One glutamate on a helix of the target sets this site apart: in the starting model, two basic side chains of the antibody form salt bridges with it at once. The target is a DUF2007 domain-containing protein from Bacteroidota, and the binder is an antibody Fv made of VH and VL. Structures and binding outcomes alike are computed predictions, and no assay stands behind them. Residues are numbered sequentially along each chain as shown.

Target sequence: MEDELKLVFTGSEIEAAFIEELLQENGIGAINRNLLSESIMAGWASGGPEDACELYVEAELAVKAEKIINDYLSSR

Starting binder sequence: VH: EVQLQQSGAELVKPGASVKLSCTASGFTSTSFKIHWVKQRPEKGLEWIGRINLSRGSTKYDPKFQDKATITADTSSNTAYLQLSSLTSEDTAVYYCAGQDDDPIKYWGQGTTLTVSS VL: DIQMTQSPASLSASVGETVTITCRASGNVFDYLAWYQQKQGKSPQLLVYNADNLADGVPSRFSGSGSGTQYSLKINSLQPEDFGSYYCQHDLNYPYTFGGGTKLEIK

The two are predicted to dock like this:
Amino acid sequence: MEDELKLVFTGSEIEAAFIEELLQENGIGAINRNLLSESIMAGWASGGPEDACELYVEAELAVKAEKIINDYLSSR
Amino acid sequence: EVQLQQSGAELVKPGASVKLSCTASGFTSTSFKIHWVKQRPEKGLEWIGRINLSRGSTKYDPKFQDKATITADTSSNTAYLQLSSLTSEDTAVYYCAGQDDDPIKYWGQGTTLTVSS
Amino acid sequence: DIQMTQSPASLSASVGETVTITCRASGNVFDYLAWYQQKQGKSPQLLVYNADNLADGVPSRFSGSGSGTQYSLKINSLQPEDFGSYYCQHDLNYPYTFGGGTKLEIK
């Protein structure tokens, strides 16, 4: 059984920052990982700006986080 | 088929500590959680905290963090609630409640704790 | 932390009546809302989860509804066995706080 962190969102730096704040407002902490920045620092790039960031949450909160994210995405 | 069996009633003096137990059986999930809930006489339910029975990770309501310590023994599928520095405000029935992948669904029979001089 | 405000605190009703109990959350709980029934001297029992899903074995005269911060439990055609206390609880994030409860008494 996988356990600690699960990926719940992939998107642009701006989108990920907003969604991270949305989750935090609902008591769900997330780890925002900027893959584009890491690739540039390592001397290569992977993916585009629209896939630059990944958000991870504790596994037990993943379904709830996805509900919050999907509710937001469907309402805009 | 999931069953939660709680330890028996306790009568303790103020200032002491007590350790209540809850033994789970019949579950299959490796994410099975035991929640502890307090109910004072003629009062509502208060959520204290929970433990993941196999991993031992805990979460608490902040107002109970200095009062309650939740632990588990994975070999016996038993969760414990330790309450410290007991006062008359700790007199209550304490329930354990079980959660697999769904909401909290299974309840123990409750353990009555009386704190009296 | 999300606070749950439950109303009414007590309610008198007759067998056959329809009653509604409400629960208001201090913030959106995204339908992560459960209802429990507790008969005197007994442990709580799950009635409704995820706002509107009836737990196994619960009679269809019970129903949950609501969204966002406002949720309700409706009991159609009250039966003698329905008298007792009712609690809402959110389970969006920790702590999983309960409402203050509603005592349903026979009139």

The glutamate is Glu60 of the target, held by VH Lys33 and VH Arg50. Nearby, VH Arg55 forms a salt bridge with target Asp3, and VH Lys59 forms one with target Glu58. VL covers the rest of the site, which is rich in lysine. VL Phe30 lies against target Asn26, Lys67, Ile68 and Asp71, and VL Tyr32 against target Lys64. VL Tyr96 hydrogen-bonds to Lys64, as does the backbone of VL Asp91. The side chain of VL Asn93 reaches the backbone of target Asn26, and VL Tyr94 both hydrogen-bonds to and packs against Glu60.

This design is the first reference. A mutant replaces it only when it is predicted to bind better.

## VL tyrosine 96 to aspartate

The first mutant changes VL tyrosine 96 to aspartate, and the predicted call is that this does nothing to binding. The reference stays. Tyr96, in CDR-L3, hydrogen-bonds to target Lys64, whereas Asp96 makes no lasting contact with the target. The hydrogen bond from VL Tyr94 to target Glu60 also disappears. Neither polar contact therefore seems essential to the predicted affinity, perhaps because other VL residues still cover Lys64.

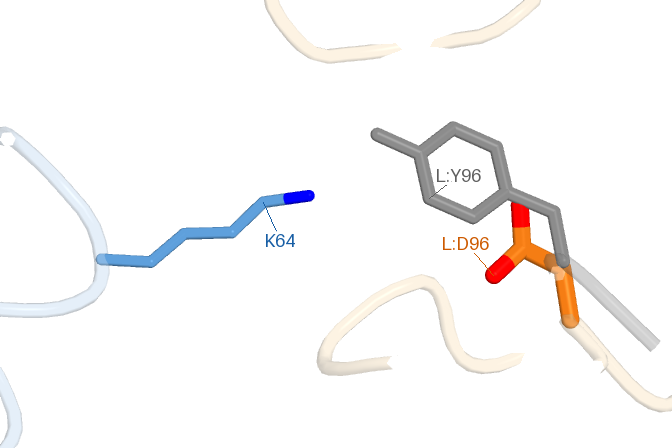
VL tyrosine 96 to aspartate, with the old side chain in gray, the new one in orange and target Lys64 in blue. Throughout, dashed lines are the polar contacts of just the one model drawn; the discussion ignores those that don't recur across predictions.

## VL aspartate 31 to threonine

Against the reference, the VL aspartate 31 to threonine mutant ties on predicted affinity, and the reference is kept. Position 31 is in CDR-L1, at the margin of the interface. Aspartate makes only slight contact with target Lys67, and threonine does the same. An acid near a lysine looks favorable on paper, but the charge probably does little here because the contact is so marginal.

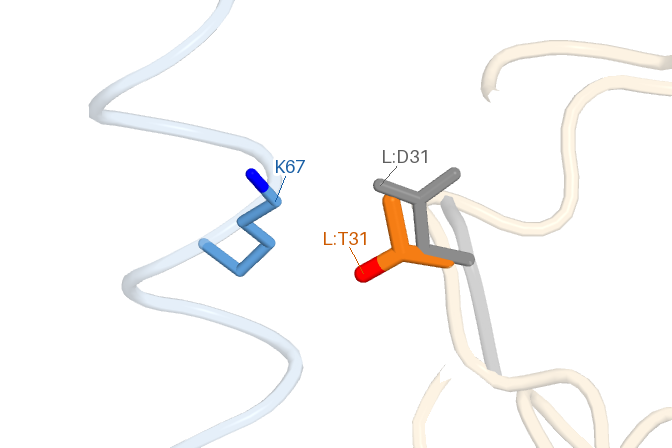
VL aspartate 31 to threonine beside target Lys67.

## VL tyrosine 32 to glycine

The next change is VL tyrosine 32 to glycine, and predicted affinity for the target is worsened. The reference is unchanged. Tyr32, in CDR-L1, rests its ring on target Lys64. Glycine has no side chain to put there, and the mutant's model is too uncertain to show what replaces the contact. The likely cost is the lost aromatic surface over the lysine.

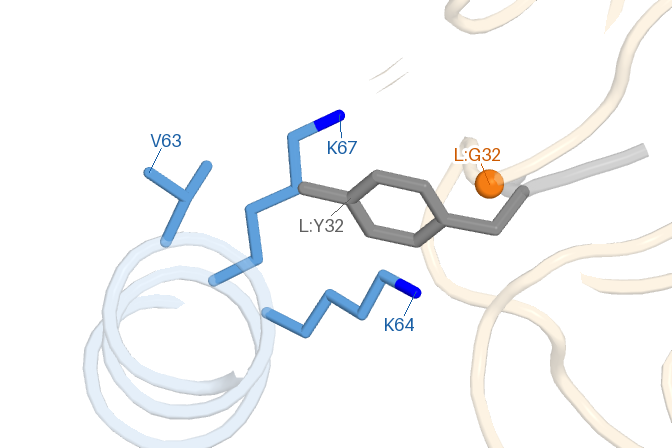
VL tyrosine 32 to glycine, with target Val63, Lys64 and Lys67.

## VL asparagine 93 to proline

If VL asparagine 93 to proline is introduced, the predicted verdict for binding is impairment, so the reference stands. The side chain of Asn93, in CDR-L3, hydrogen-bonds to the backbone of target Asn26. Proline's side chain cannot form a hydrogen bond, which may account for the loss. The mutant's own contacts cannot be read, as its placement is not reliable.

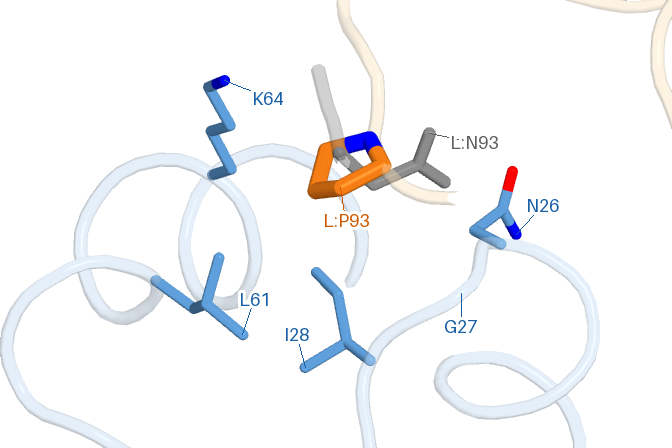
VL asparagine 93 to proline, with target Asn26, Gly27, Ile28, Leu61 and Lys64.

## VL phenylalanine 30 to leucine

For VL phenylalanine 30 to leucine, the predicted change in binding is a decrease. The reference is retained. Phe30, in CDR-L1, covers four target residues: Asn26, Lys67, Ile68 and Asp71. Leucine is also nonpolar, but it is smaller and has no aromatic ring. That difference may be what matters, although the model gives no dependable position for Leu30.

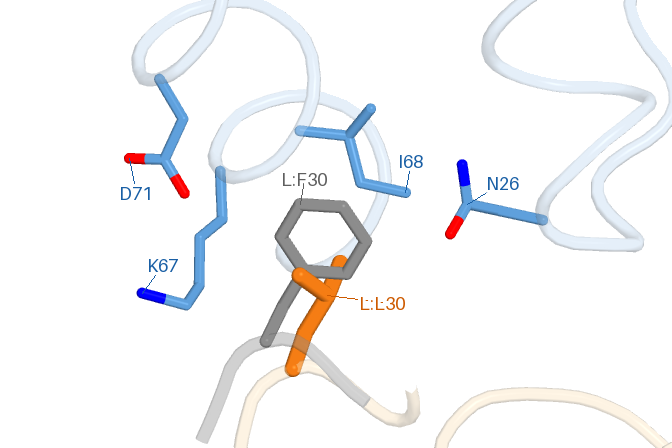
VL phenylalanine 30 to leucine, with target Asn26, Lys67, Ile68 and Asp71.

## VL phenylalanine 30 to tyrosine

If VL phenylalanine 30 becomes tyrosine, the binder is predicted to bind the target equally well. The reference does not change. Tyr30 keeps its packing on target Ile68 and Asp71 but loses Asn26 and Lys67. Elsewhere, the backbone of VL Leu92 gains a hydrogen bond to target Lys64, while VL Tyr94 loses the one to Glu60. The retained ring may be why this mutant holds level where leucine does not.

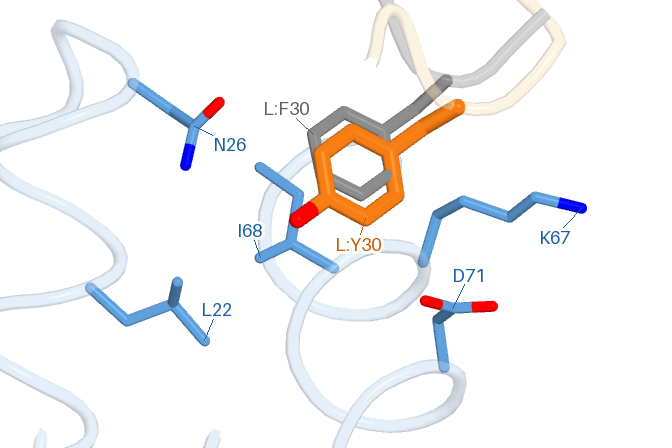
VL phenylalanine 30 to tyrosine, with target Leu22, Asn26, Lys67, Ile68 and Asp71.

## VL leucine 92 to threonine

This mutant changes VL leucine 92 to threonine, and the predicted call is that it greatly reduces binding. The reference stays in place. Leu92, in CDR-L3, grazes target Asn26, Leu61, Lys64 and Ile68 without settling firmly on any of them. Such light contacts do not by themselves explain so large a drop. Threonine is smaller and more polar, which may suit this spot poorly, but no trustworthy pose shows how.

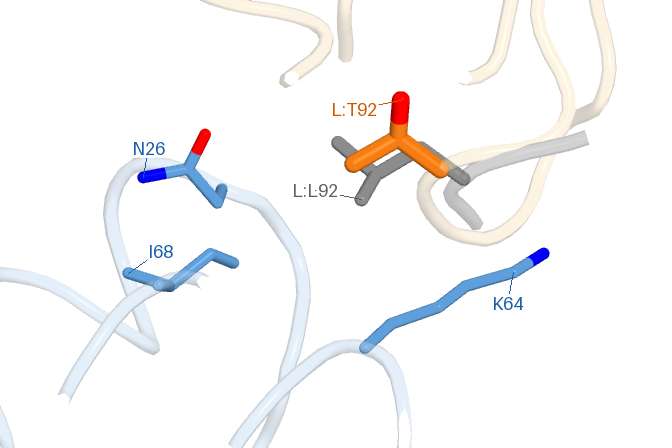
VL leucine 92 to threonine, with target Asn26, Lys64 and Ile68.

## VL phenylalanine 30 to methionine

Against the reference, the VL phenylalanine 30 to methionine mutant loses on predicted affinity, and the reference carries on. Phe30 again starts out packed on target Asn26, Lys67, Ile68 and Asp71. Methionine is long and nonpolar but not aromatic, and its position in the model is unclear. Leucine also falls short here while tyrosine holds level, so an aromatic ring appears to matter more than greasiness alone.

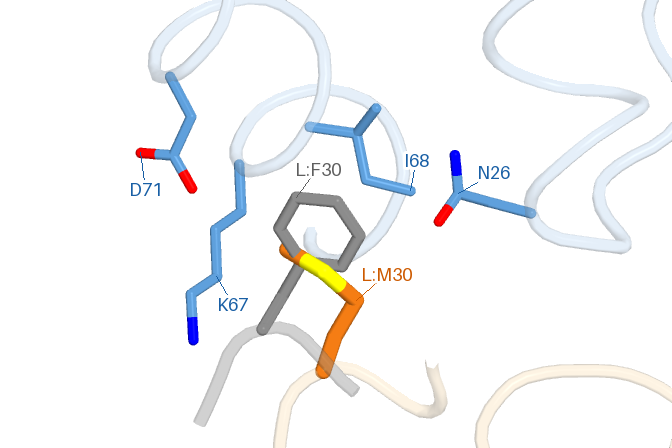
VL phenylalanine 30 to methionine, with target Asn26, Lys67, Ile68 and Asp71.

## VH arginine 55 to phenylalanine with VL tyrosine 32 to arginine

Two changes are made together, VH arginine 55 to phenylalanine and VL tyrosine 32 to arginine, and predicted affinity for the target is much worsened. The reference remains. Arg55, in CDR-H2, forms a salt bridge with target Asp3, which phenylalanine cannot do. Arg32 brings positive charge toward target Lys64, where repulsion is plausible. Neither new side chain is placed with confidence, and the pair does not show which change does the damage.

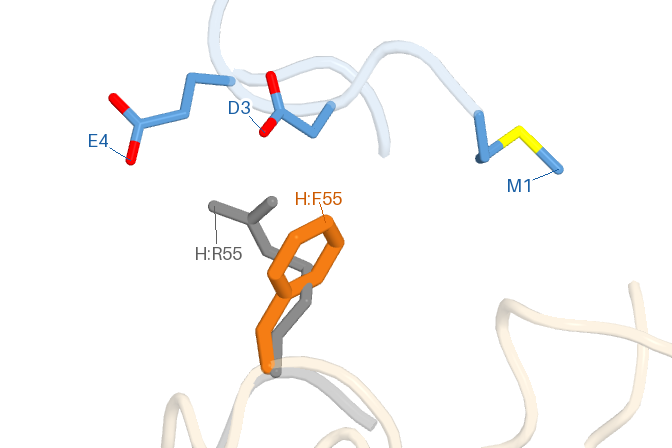
VH arginine 55 to phenylalanine, laid onto the earlier design's pose, with target Met1, Asp3 and Glu4.

## VL leucine 92 to tyrosine

If VL leucine 92 to tyrosine is introduced, the predicted verdict is severe impairment of binding. The reference holds. Leucine touches target Asn26, Leu61, Lys64 and Ile68 only lightly, and the larger tyrosine finds no dependable position. Size is a reasonable suspect, since the aromatic ring that helps elsewhere in VL does not help here.

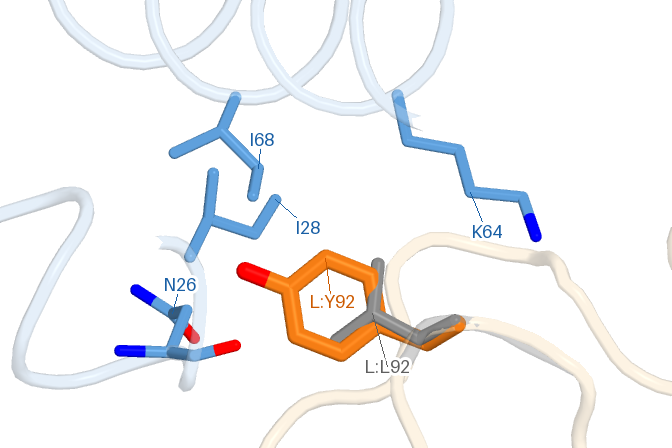
VL leucine 92 to tyrosine, laid onto the earlier design's pose, with target Asn26, Ile28, Lys64 and Ile68.

## VL tyrosine 32 to glutamate

For VL tyrosine 32 to glutamate, the predicted change in binding is none, and the reference is kept. Glu32 still packs on target Lys64 and adds a salt bridge with target Lys67. The new charge pairing may roughly make up for the lost ring, which would explain why glutamate is tolerated where glycine is not.

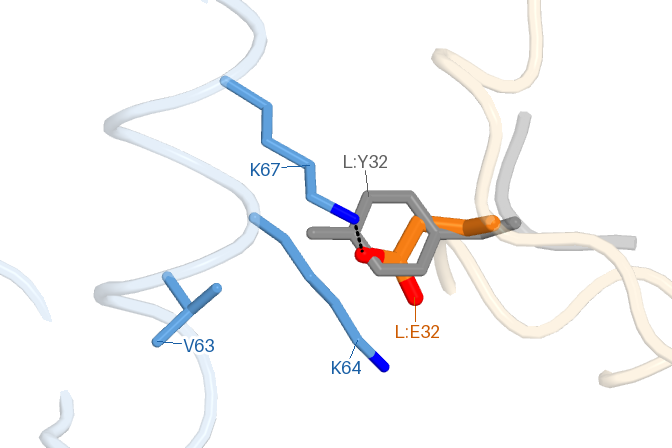
VL tyrosine 32 to glutamate, with target Val63, Lys64 and Lys67.

## VL tyrosine 32 to phenylalanine

If VL tyrosine 32 becomes phenylalanine, the binder is predicted to bind the target better, and this mutant becomes the reference. Tyr32 packs on target Lys64 alone, while Phe32 spreads over Val63, Lys64 and Lys67. The backbone of VL Leu92 gains a hydrogen bond to Lys64, and VL Tyr94 loses its hydrogen bond to Glu60. The two residues differ only by a hydroxyl, so a less polar ring probably suits this surface better.

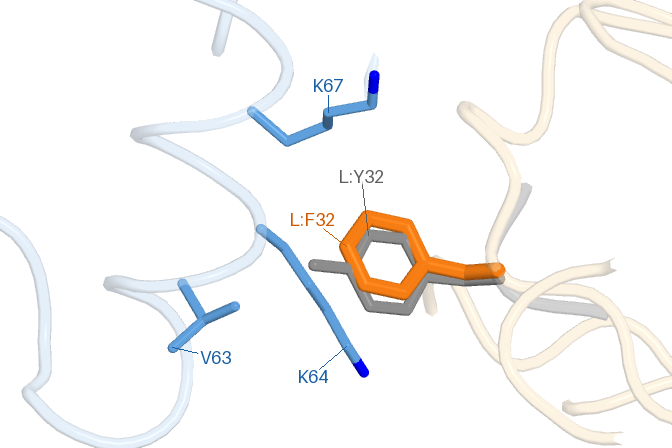
VL tyrosine 32 to phenylalanine, with target Val63, Lys64 and Lys67.

## VL leucine 92 to asparagine

With Phe32 now in place, this mutant changes VL leucine 92 to asparagine, and the predicted call is that it greatly reduces binding. The reference is unchanged. In that reference, the backbone of Leu92 hydrogen-bonds to target Lys64. Any residue but proline could in principle offer the same backbone, so the side chain seems to matter too. Asparagine is polar where leucine is not, and no reliable pose emerges for it.

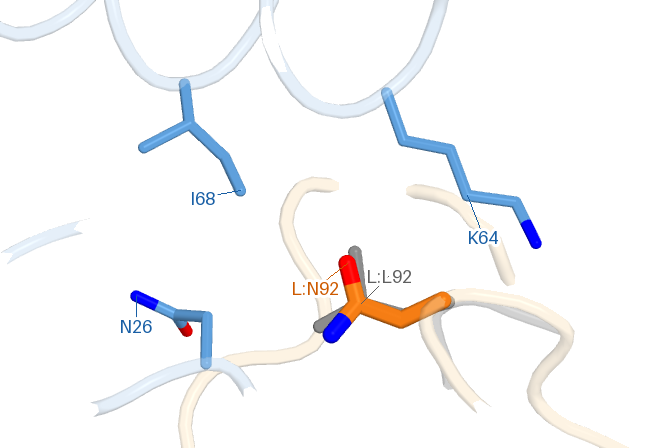
VL leucine 92 to asparagine, with target Asn26, Lys64 and Ile68.

## VH arginine 55 to serine

Against the reference, the VH arginine 55 to serine mutant ties on predicted affinity, so the reference stays. Arg55 now packs on target Met1 and Glu2 instead of pairing with Asp3. Serine is too short to replace that packing and keeps no steady contact. The arginine therefore seems to contribute little here, perhaps because its hold on this loop is loose.

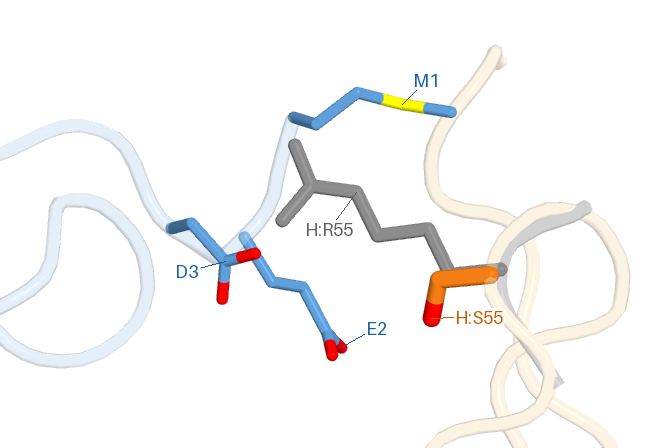
VH arginine 55 to serine, with target Met1, Glu2 and Asp3.

## VH arginine 50 to lysine with VL phenylalanine 32 to asparagine

VH arginine 50 to lysine and VL phenylalanine 32 to asparagine are made together, and predicted affinity for the target is much worsened. The reference carries on. Arg50, in CDR-H2, forms a salt bridge with target Glu60, and Phe32 covers target Val63, Lys64 and Lys67. Lysine keeps the positive charge, but asparagine gives up the nonpolar ring, a plausible source of loss. Neither new residue has a clear position, and the share due to each is unknown.

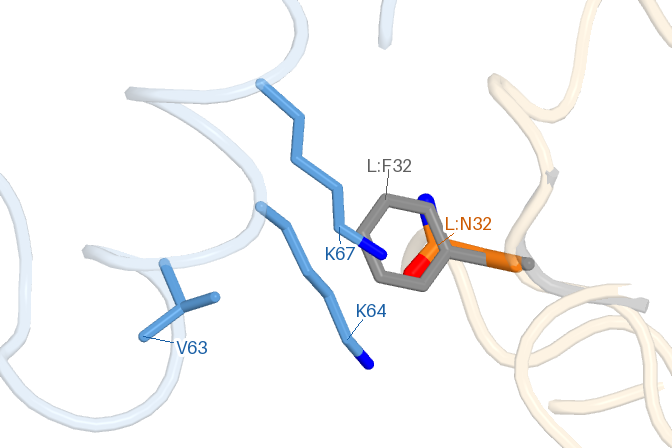
VL phenylalanine 32 to asparagine, with target Val63, Lys64 and Lys67.

## VL aspartate 91 to tyrosine

If VL aspartate 91 to tyrosine is introduced, the predicted verdict for binding is improvement, and the mutant becomes the reference. Position 91, in CDR-L3, meets target Lys64 through its backbone, and that hydrogen bond is the same before and after. The one listed gain is next door, where VL Leu92 now packs on target Asn26. The contacts only partly explain the result; losing the aspartate's negative charge may also play a role.

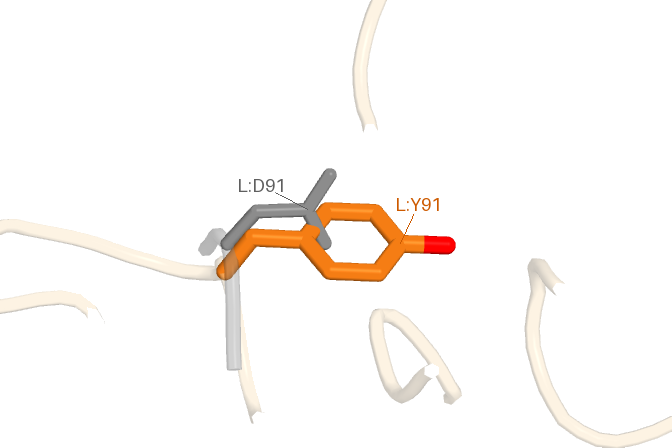
VL aspartate 91 to tyrosine, with no target residue close enough to be drawn.

## VL phenylalanine 30 to methionine with VL tyrosine 91 to glutamate

For VL phenylalanine 30 to methionine combined with VL tyrosine 91 to glutamate, the predicted change in binding is a large decrease. The reference is retained. Phe30 packs on target Asn26, Ile68 and Asp71, and the backbone of Tyr91 hydrogen-bonds to Lys64. Neither replacement is placed reliably. Methionine alone is already predicted to weaken the earlier reference, so it may contribute here, but glutamate 91 is never tested by itself.

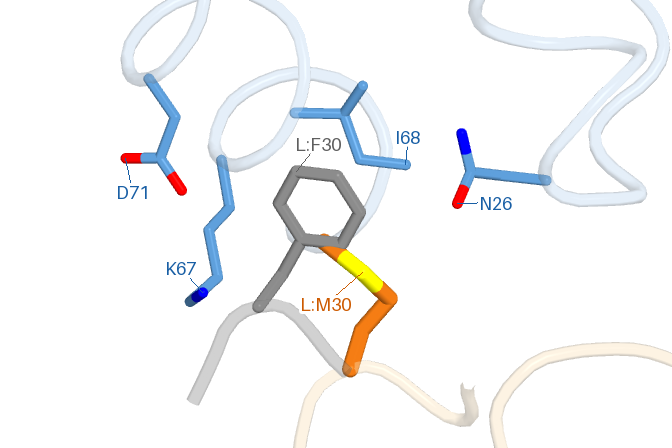
VL phenylalanine 30 to methionine, with target Asn26, Lys67, Ile68 and Asp71.

## VH lysine 33 to phenylalanine with VL tyrosine 94 to phenylalanine

If VH lysine 33 and VL tyrosine 94 both become phenylalanine, the binder is predicted to bind the target better, and this double mutant becomes the reference. Lys33, in CDR-H1, gives up its salt bridge with target Glu60, and Phe33 packs on that residue instead. Tyr94 has no steady contact beforehand, while Phe94 packs on Glu60 and Leu61.

VH Arg50 now forms a salt bridge with Glu60, VH Arg55 hydrogen-bonds to the backbone of target Glu2, and VH Ser57 hydrogen-bonds to Asp3. In exchange, VL Phe30 loses its packing on Asp71, and VL Asp31 loses its contacts with Lys67. Added nonpolar surface around Glu60, with Arg50 left to answer its charge, may explain the gain. The two changes are not separated.

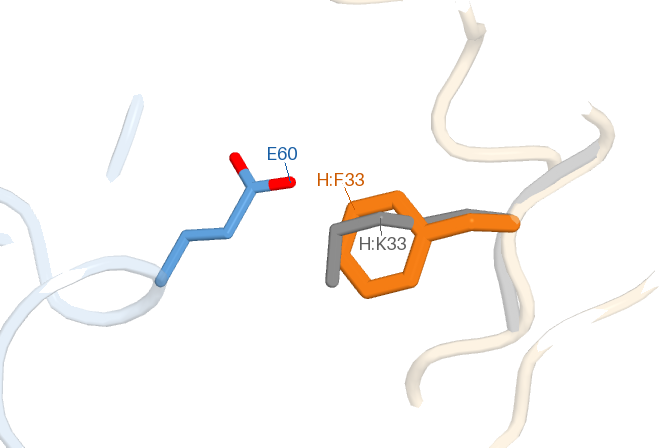
VH lysine 33 to phenylalanine, with the old binder laid onto the new pose and target Glu60 drawn.

## The final design

The overall best design is this last reference. It carries VH Phe33 and VL Phe32, Tyr91 and Phe94, and is predicted to bind far better than the starting design.

Final binder sequence: VH: EVQLQQSGAELVKPGASVKLSCTASGFTSTSFFIHWVKQRPEKGLEWIGRINLSRGSTKYDPKFQDKATITADTSSNTAYLQLSSLTSEDTAVYYCAGQDDDPIKYWGQGTTLTVSS VL: DIQMTQSPASLSASVGETVTITCRASGNVFDFLAWYQQKQGKSPQLLVYNADNLADGVPSRFSGSGSGTQYSLKINSLQPEDFGSYYCQHYLNFPYTFGGGTKLEIK

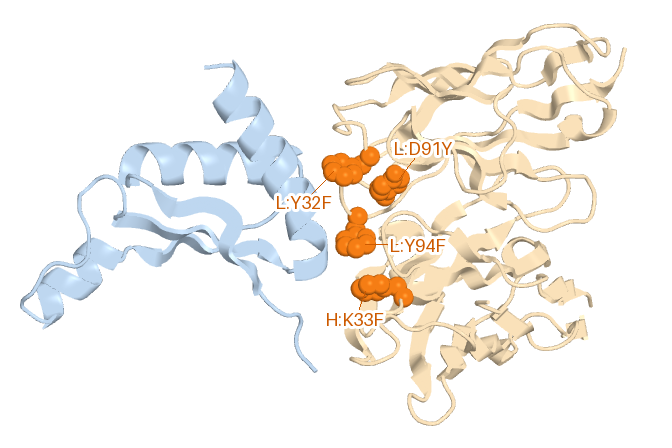
The whole final complex, with the target in pale blue, the binder in pale orange and the side chains that differ from the start as orange spheres.

## What this target wants from a binder

The predictions favor an aromatic VL surface laid over the target's lysine-bearing helix. At VL 30 a ring is needed: phenylalanine and tyrosine are predicted to be equivalent, while leucine and methionine fall short. At VL 32 phenylalanine is the best choice tried. Tyrosine and glutamate are level with each other, and glycine is worse. Arginine and asparagine appear there only in double mutants that fare far worse, so they are best avoided, with some doubt.

VL 92 is the strictest position. The predictions favor leucine, and threonine, asparagine and tyrosine all bring large predicted losses. VL 93 should keep its asparagine, whose side chain reaches the backbone of target Asn26; proline is to be avoided. At VL 91 tyrosine is preferred to aspartate, although its side chain has no listed contact with the target.

Around target Glu60, the predictions favor phenylalanine at VH 33 and VL 94 as a pair, with VH Arg50 supplying the positive charge. Lysine at VH 50 is tried only alongside a doubtful partner, so keeping arginine is the cautious choice. VH Lys59, which pairs with target Glu58, is never varied.

Other positions look forgiving. VL 31 accepts threonine, VL 96 accepts aspartate and VH 55 accepts serine at no predicted cost, each tested in an earlier reference rather than in the final design. The broad lesson is that a salt bridge or hydrogen bond does not guarantee a better prediction here, whereas well-placed nonpolar and aromatic side chains often accompany one.